The target, the C-terminal domain-containing flagellar motor switch protein FliG from an FCB group bacterium (possibly a single domain of it): MSLPIHLSTFGDIANLDDDQVKEIIARVGRDDLTVALKAASEPVKDKVLGNMSEEERHALTQYMEYLGPMLLTEVEVVQLQIINKFKDGPGNDEFV

The starting antibody Fv, with heavy and light variable domains: VH: EVQLVQSGAEVKKPGSSVKVSCKASGGIFRTSAISWVRQAPGQGLEWMGAILPLSGKANYAQKFQGRVTITADESTSTAYMELSSLRSEDTAVYYCARSLPSKFELLYWGQGTLVTVSS VL: NFMLTQPHSVSESPGKTVTISCTRSSGSIGLIYVQWYQQRPGSAPTTVIYEDNQRFSGVPDRFSGSIDSSSNSASLTISGLKTEDEADYYCQSFDISTIQVIFGGGTKLTVL

Predicted structure:
């Protein structure tokens, strides 16, 4: 049983266990995931790609190369959209 | 606002070529994707290929590989589709469509260009 | 490439609800976003739904999109049907392994 996922930054993915990363992979469309990885750190790329099948990793990597250069701000918007899918973790913004 | 305006209708003989233009306005042309889609009379939509103007990379549907060339001119915000070795089966309305990069969501469509191939 | 299969035609009365299906032949429908386009006779296609369930600008909220992983399909649902909804509807997705845009065959909606 994996722990609930809560992302504050896209970089937090590098610190997740493999089951948590596989849950992200299952819940994020491949078109968004490919875009988000264009500006990801190497540890994040390694974590995400390492939890994919060989065939899916090849397809995603080939598509990243096809896309070529992109505006950083456009990639960062997609990264934020992914983060927001997982921001509803327990214990956010309440006070006592 | 985003608009796509295509060149006018054309009548062509078999064996010739046609080049259709698609002028984009609004948004950022060089960071979009421009697809070309055709529709033969009474038929469905058929994707022909696309170009990413920023990289200059084009990709084509296998059916059209070798006959279609898609290009872009960033200075005029215009994409072009050239189809060679025309046959009567190439009679169709040709659309350009614009998407955000990387998603191939054909959000905005041109008005279409009728190309008639007849002897 | 995978295929997207739509019914050839559907019909329903004004005021009723219709659902148009789009079934993916291989690979999961949920892996890549699905779009829906409307094409009235003699006109260019226009975008109705993008990214599975997002309405494009100006599209009434009686149009909705959904994904069903168990049947591996996307659906376009139109409630409160109006005669102006009579059109051809196409689903579309993208095959990242071959870098190809894939259209469904189209569905003619008749509003009786």
């Amino acid at each position: 049983m994996s722990l609930p996922i809560h992302l504050s930054t896209f970089g937090d993915i590098a610190n997740l266990d493999d089951d948590q990363v596989k849950e992200i992979i299952a819940r994020v469309g491949r078109d968004d995931l490919t875009v988000a990885l264009k500006a990801a750190s190497e540890p994040v790329k390694d974590k995400v790609l390492g939890n994919m099948s060989e065939e899916e990793r090849h397809a995603l990597t080939q598509y990243m190369e096809y896309l070529g250069p992109m505006l950083l701000t456009e990639v960062e918007v997609v990264q934020l959209q992914i983060i927001n899918k997982f921001k509803d973790g327990p214990g956010n913004d309440e006070f006592v | 606002e985003v608009q796509l305006v295509q060149s006018g209708a054309e009548v062509k003989k078999p064996g010739s070529s046609v080049k259709v233009s698609c002028k984009a306005s609004g948004g950022i042309f060089r960071t979009s994707a421009i697809s070309w889609v055709r529709q033969a009379p009474g038929q469905g939509l058929e994707w022909m290929g696309a170009i990413l103007p920023l990289s200059g990379k084009a990709n084509y549907a296998q059916k059209f590989q070798g006959r279609v060339t898609i290009t872009a001119d960033e200075s005029t915000s215009t994409a072009y589709m050239e189809l060679s070795s025309l046959r009567s089966e190439d009679t169709a309305v040709y659309y350009c469509a614009r998407s955000l990069p990387s998603k191939f969501e054909l959000l905005y469509w041109g008005q279409g260009t009728l190309v008639t191939v007849s002897s | 490439n995978f295929m997207l299969t739509q019914p050839h035609s559907v019909s329903e009365s004004p005021g009723k609800t219709v659902t148009i299906s789009c079934t993916r032949s291989s690979g999961s429908i949920g892996l890549i976003y699905v779009q829906w386009y409307q094409q009235r006779p003699g006109s260019a296609p226009t975008t109705v739904i993008y990214e599975d369930n997002q309405r494009f600008s100006g599209v009434p909220d009686r149009f909705s999109g959904s994904i069903d992983s168990s049947s591996n399909s996307a659906s376009l649902t139109i409630s409160g049907l109006k005669t102006e909804d009579e059109a051809d509807y196409y689903c579309q997705s993208f095959d990242i392994s071959t870098i190809q845009v894939i259209f469904g065959g189209g569905t003619k909606l008749t509003v009786l």

The site is mostly helical. One part is charged, with target R30 beside D31 and D32. Another offers aromatic and nonpolar side chains, target Y63, Y66, L67 and M70, with E74 nearby. Numbering is sequential along each chain, and antibody residues are marked heavy or light. All structures and binding effects here are computed, and none has been tested by experiment.

Round 1 makes heavy S102->Q/F104->I, and predicted affinity falls sharply from the starting design, our first baseline. In CDR-H3, heavy S102 only grazes target Y63, L67 and M70, while heavy F104 rests against target Y63 and Y66. Isoleucine may fit these rings less well than phenylalanine, but the variant has no reliable pose to confirm this.

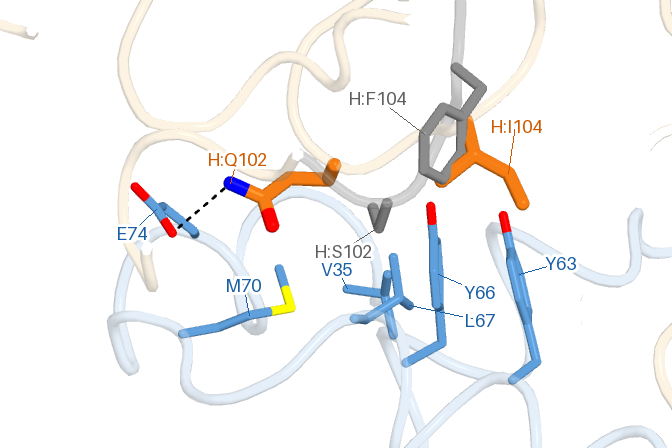
Heavy S102->Q/F104->I near target Y63, Y66, L67 and M70, with old side chains gray, new ones orange and target residues blue. Dashes in these pictures mark polar contacts in a single prediction; the description keeps to bonds found in a majority of the models.

In round 2, light Y33->R/F94->I is predicted to bind more weakly. Light Y33 in CDR-L1 lies against target D31 and D32 and hydrogen bonds to both; light F94 in CDR-L3 touches target Y63. The new contacts are uncertain, but a positive charge near the aspartates apparently cannot make up for removing both rings.

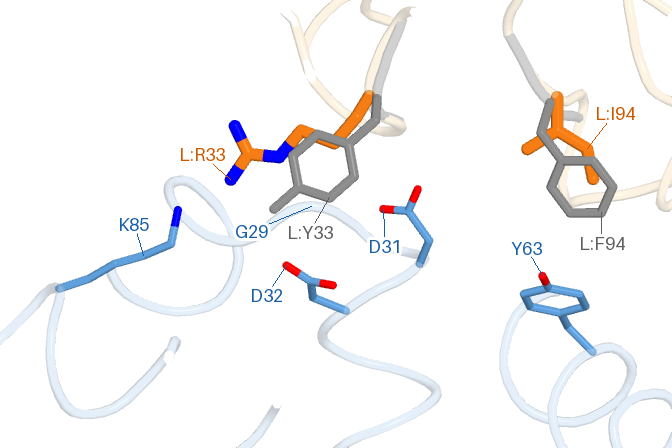
Light Y33->R/F94->I, overlaid on the baseline pose, near target D31, D32 and Y63.

Round 3, heavy S55->L/light Y33->K, comes out far behind in the prediction. Heavy S55 in CDR-H2 only brushes target P69, so light Y33 has more to lose. Lysine could attract the aspartates but lacks tyrosine's flat face. With no dependable pose, that explanation is tentative.

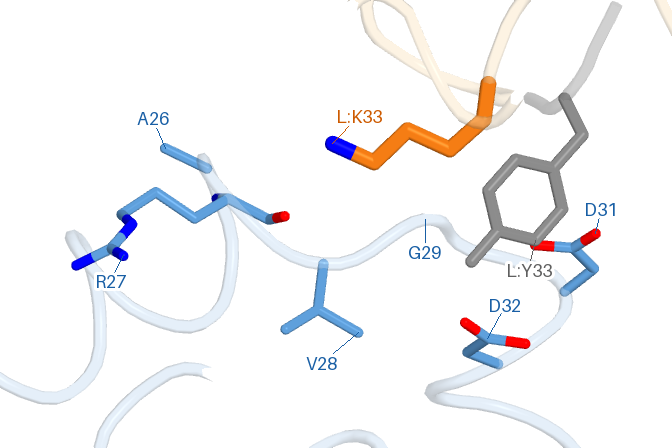
Light Y33->K beside target V28, G29, D31 and D32.

With heavy K57->L/light F94->Y in round 4, predicted affinity drops steeply. Heavy K57 in CDR-H2 hydrogen bonds to the backbone of target E65 and leans on target Y66. Leucine has no side-chain donor, and tyrosine adds a hydroxyl to the ring that meets target Y63. Either could hurt, and the variant cannot be placed confidently.

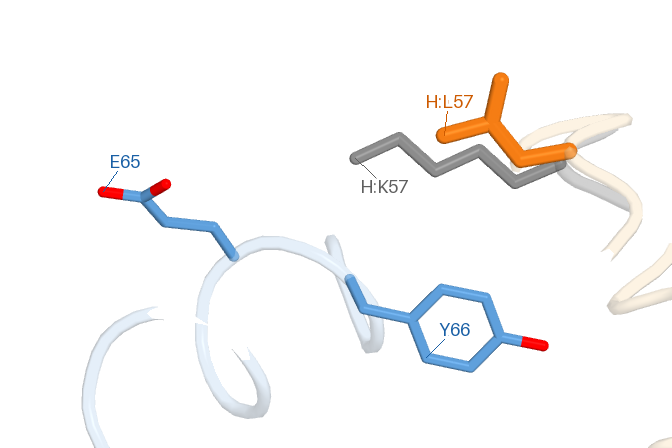
Heavy K57->L, overlaid on the baseline pose, with target E65 and Y66.

Round 5 tries heavy K103->H/light Y33->F, which is predicted to bind much more weakly. Both original residues engage target D32, heavy K103 by a salt bridge and light Y33 by a hydrogen bond. Histidine is mostly neutral and phenylalanine has no hydroxyl, so the aspartate plausibly loses its partners, although the new geometry is unresolved.

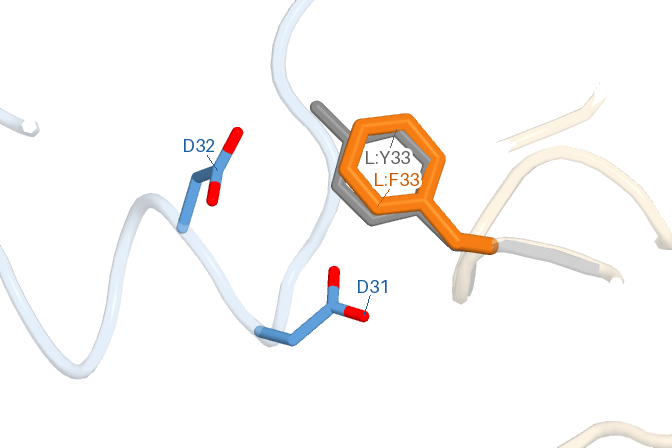
Light Y33->F, overlaid on the baseline pose, with target D31 and D32.

Heavy S102->D/light I96->V, in round 6, falls far behind in the prediction. Light I96 in CDR-L3 spans both parts of the site, touching target R30, A59 and Y63. Valine shortens that reach, while aspartate brings a charge toward largely nonpolar neighbors. No trustworthy pose emerges to distinguish these possible costs.

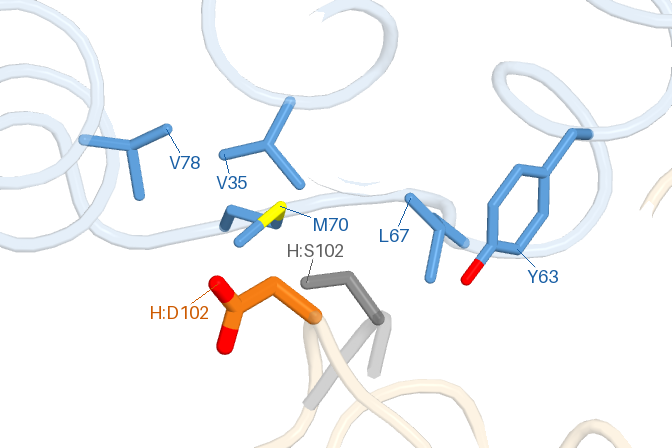
Heavy S102->D among target V35, Y63, L67 and M70.

Round 7 combines heavy K57->I/light L31->Q, and predicted affinity is much lower. Light L31 rests on target R30, and their backbones share a hydrogen bond. Glutamine could in principle keep that bond, so altered packing or the loss of heavy K57's contacts with target E65 and Y66 may matter more. The variant's placement is uncertain.

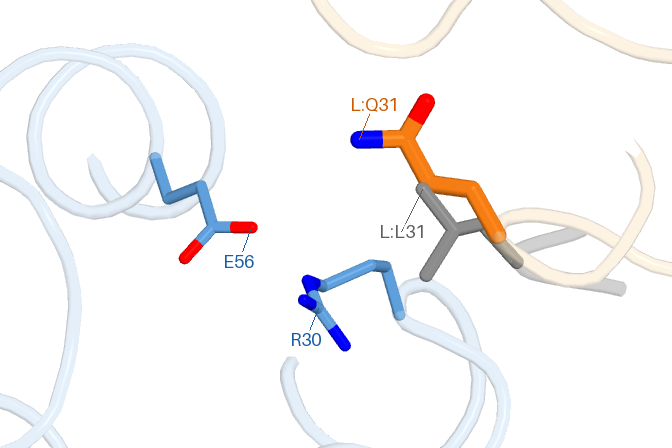
Light L31->Q near target R30 and E56.

In round 8, heavy L54->I/light I99->W is predicted to bind far more weakly. Heavy L54 touches target P69, and light I99 sits against target Y66. Both substitutions remain hydrophobic, which suggests a problem of shape, perhaps tryptophan's bulk, though there is no reliable pose to show it.

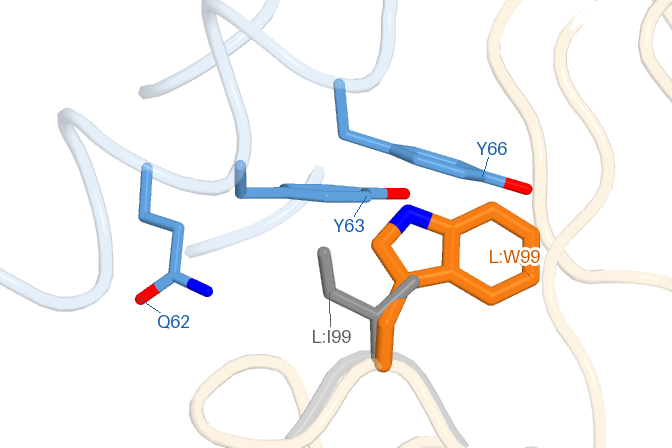
Light I99->W, overlaid on the baseline pose, with target Q62, Y63 and Y66.

Round 9 makes heavy F104->T/light I32->R, and predicted affinity is about unchanged. Threonine keeps contact with target Y63 but loses Y66. Light I32 lies against target R30, whereas the arginine forms a salt bridge with target D31. The pose shifts: heavy R30 gains a salt bridge to target E74, heavy N59 leaves target Y66, and light G30 replaces light L31 in hydrogen bonding to target R30. Gains and losses seem to cancel, and the starting design remains the baseline.

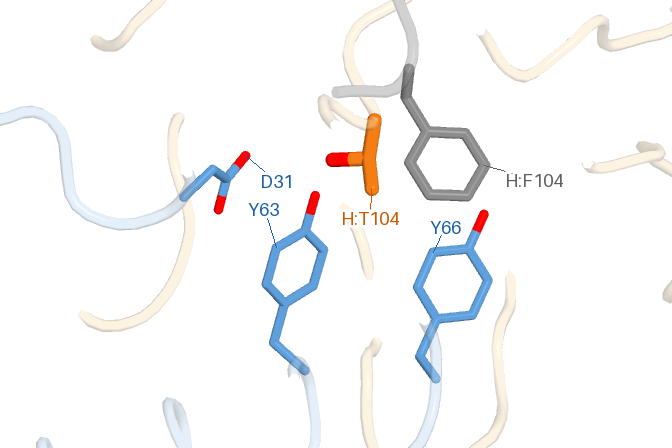
Heavy F104->T with target D31, Y63 and Y66.

In round 10, heavy S102->R/light I32->D is predicted to bind far more tightly. Where serine hardly reaches the target, heavy R102 lies along target L67 and M70, hydrogen bonds to the L67 backbone and forms a salt bridge with target E74. Arginine seems suited to this spot, with a long stem for packing and a charged tip. Light D32 turns simple packing against target R30 into a salt bridge.

Elsewhere, heavy K103 gains a salt bridge to target D31 and heavy K57 a hydrogen bond to the target Y66 backbone. Some packing is lost, including heavy F104 against target Y63, and light R24 comes near the like-charged target R30. Neither substitution can be credited alone, and both enter the new baseline.

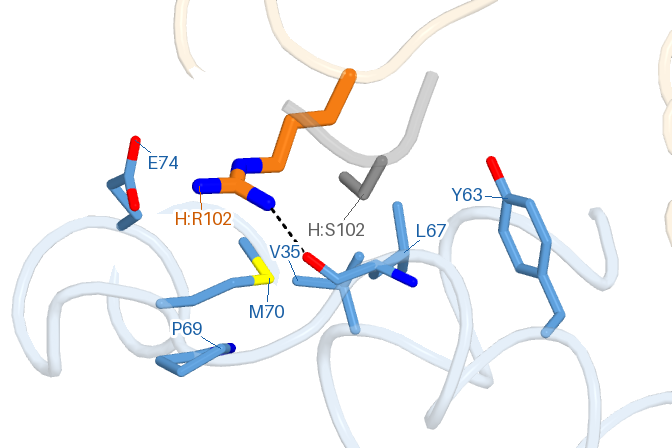
Heavy S102->R among target Y63, L67, M70 and E74.

Round 11, light Y33->A/I96->F, comes out far behind this baseline in the prediction. Light Y33 now covers target V28, G29, D31 and D32, hydrogen bonding to D32 and the G29 backbone. Light I96 nestles among target R30, D31, A59, L60 and Y63. Alanine probably leaves a gap and phenylalanine may crowd its neighbors, but the resulting arrangement is unclear.

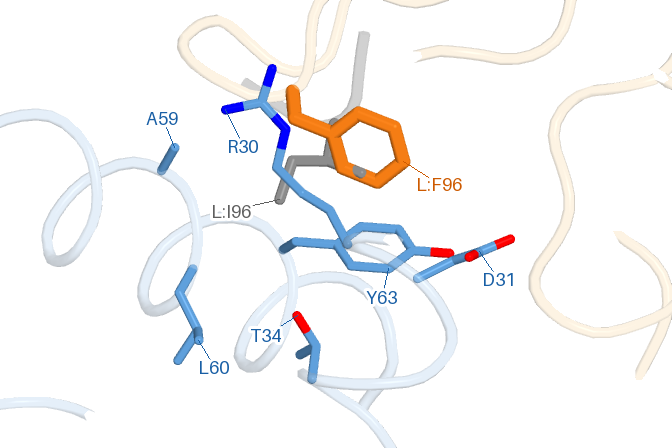
Light I96->F among target R30, D31, A59, L60 and Y63.

With heavy R102->L/light I96->E in round 12, predicted affinity falls a long way. Leucine might still touch target L67 and M70, but it cannot pair with target E74. Glutamate puts a charge where isoleucine meets target A59, L60 and Y63, close to the acidic D31. Both are plausible penalties, with no settled pose to check them against.

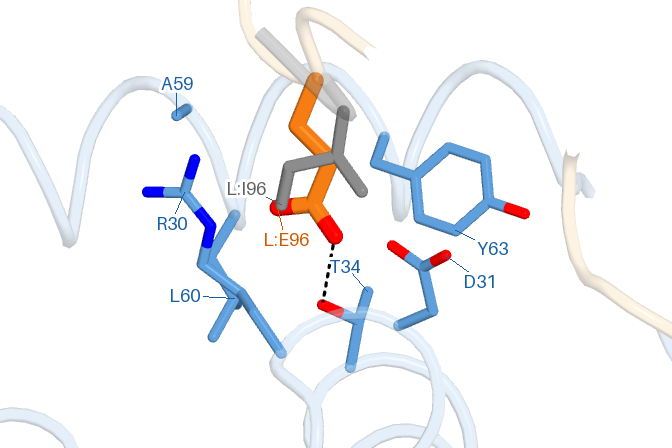
Light I96->E among target R30, D31, A59, L60 and Y63.

Round 13 tries light D32->K/F94->Y, which is predicted to bind much more weakly. Lysine reverses the charge that pairs with target R30, and tyrosine again alters the ring beside target Y63. The variant has no dependable pose. Losing the salt bridge is a likely cost, but light F94->Y also appears in round 4 and may share the blame.

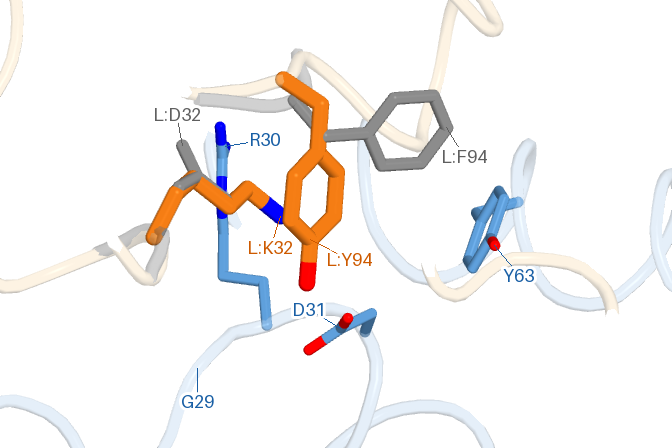
Light D32->K/F94->Y, overlaid on the baseline pose, with target R30, D31 and Y63.

Heavy L54->S/E105->S, in round 14, comes out ahead in the prediction. Heavy L54 has no persistent target contact in the baseline, while heavy E105 in CDR-H3 sits near the like-charged target D31. Neither serine makes a lasting contact. Relief of repulsion is therefore the likeliest explanation, though the substitutions are not tested separately. Both join the baseline.

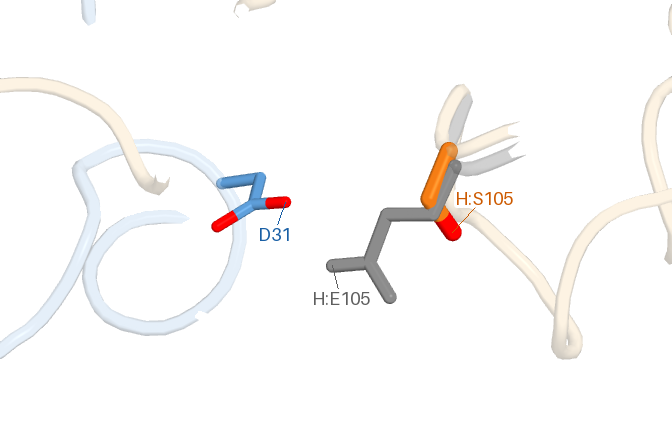
Heavy E105->S beside target D31.

Round 15 makes heavy N59->W/light D32->Q, and predicted affinity falls. Heavy N59 in CDR-H2 touches and hydrogen bonds to target Y66; tryptophan contacts target E65 and Y66 without that bond. Glutamine exchanges the salt bridge to target R30 for a hydrogen bond to target D31. The pose shifts, and heavy K103 loses its salt bridges to target D31 and D32. New heavy-chain packing on target Y66, G68 and P69 apparently does not compensate, so the baseline stands.

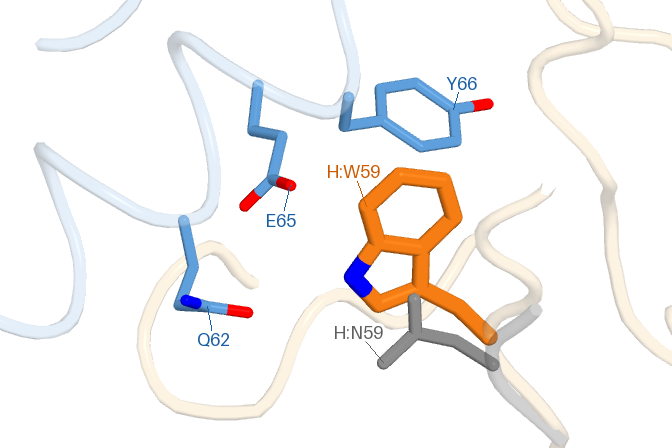
Heavy N59->W with target Q62, E65 and Y66, the baseline antibody overlaid on the new pose.

The best design overall carries heavy L54->S/S102->R/E105->S and light I32->D, and is predicted to bind far more tightly than the start: VH: EVQLVQSGAEVKKPGSSVKVSCKASGGIFRTSAISWVRQAPGQGLEWMGAILPSSGKANYAQKFQGRVTITADESTSTAYMELSSLRSEDTAVYYCARSLPRKFSLLYWGQGTLVTVSS VL: NFMLTQPHSVSESPGKTVTISCTRSSGSIGLDYVQWYQQRPGSAPTTVIYEDNQRFSGVPDRFSGSIDSSSNSASLTISGLKTEDEADYYCQSFDISTIQVIFGGGTKLTVL

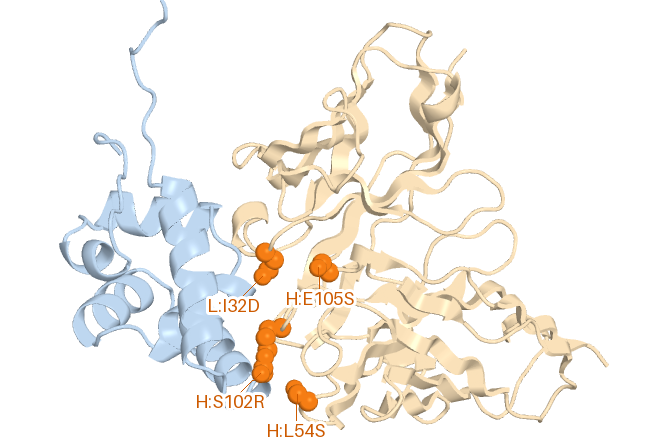
The whole final complex, with the target pale blue, the antibody pale orange and side chains that differ from the start as orange spheres.

At the charged part of this target, the predictions favor matching each charge individually. Target R30 takes acidic partners, light D32 and D95, along with a backbone hydrogen bond from light L31. Target D31 and D32 take the positive heavy K103 and the hydrogen-bonding aromatic light Y33. A small neutral residue seems preferable to an acid at nearby heavy 105.

Around target Y63 and Y66, the predictions favor the existing shapes: phenylalanine at heavy 104 and light 94, isoleucine at light 96 and 99, and the polar heavy K57 and N59 alongside. Arginine is the favored residue among those tried at heavy 102, although in the confidently modeled final complex it keeps only its contact with target M70, so its salt bridge to target E74 is less certain.

The changes to avoid, as far as paired substitutions can show, are replacing light Y33, removing the charges at light 32 or heavy 103, resizing or charging the CDR-L3 isoleucines, and trading the polar contacts of heavy 57 and 59 for hydrophobic side chains.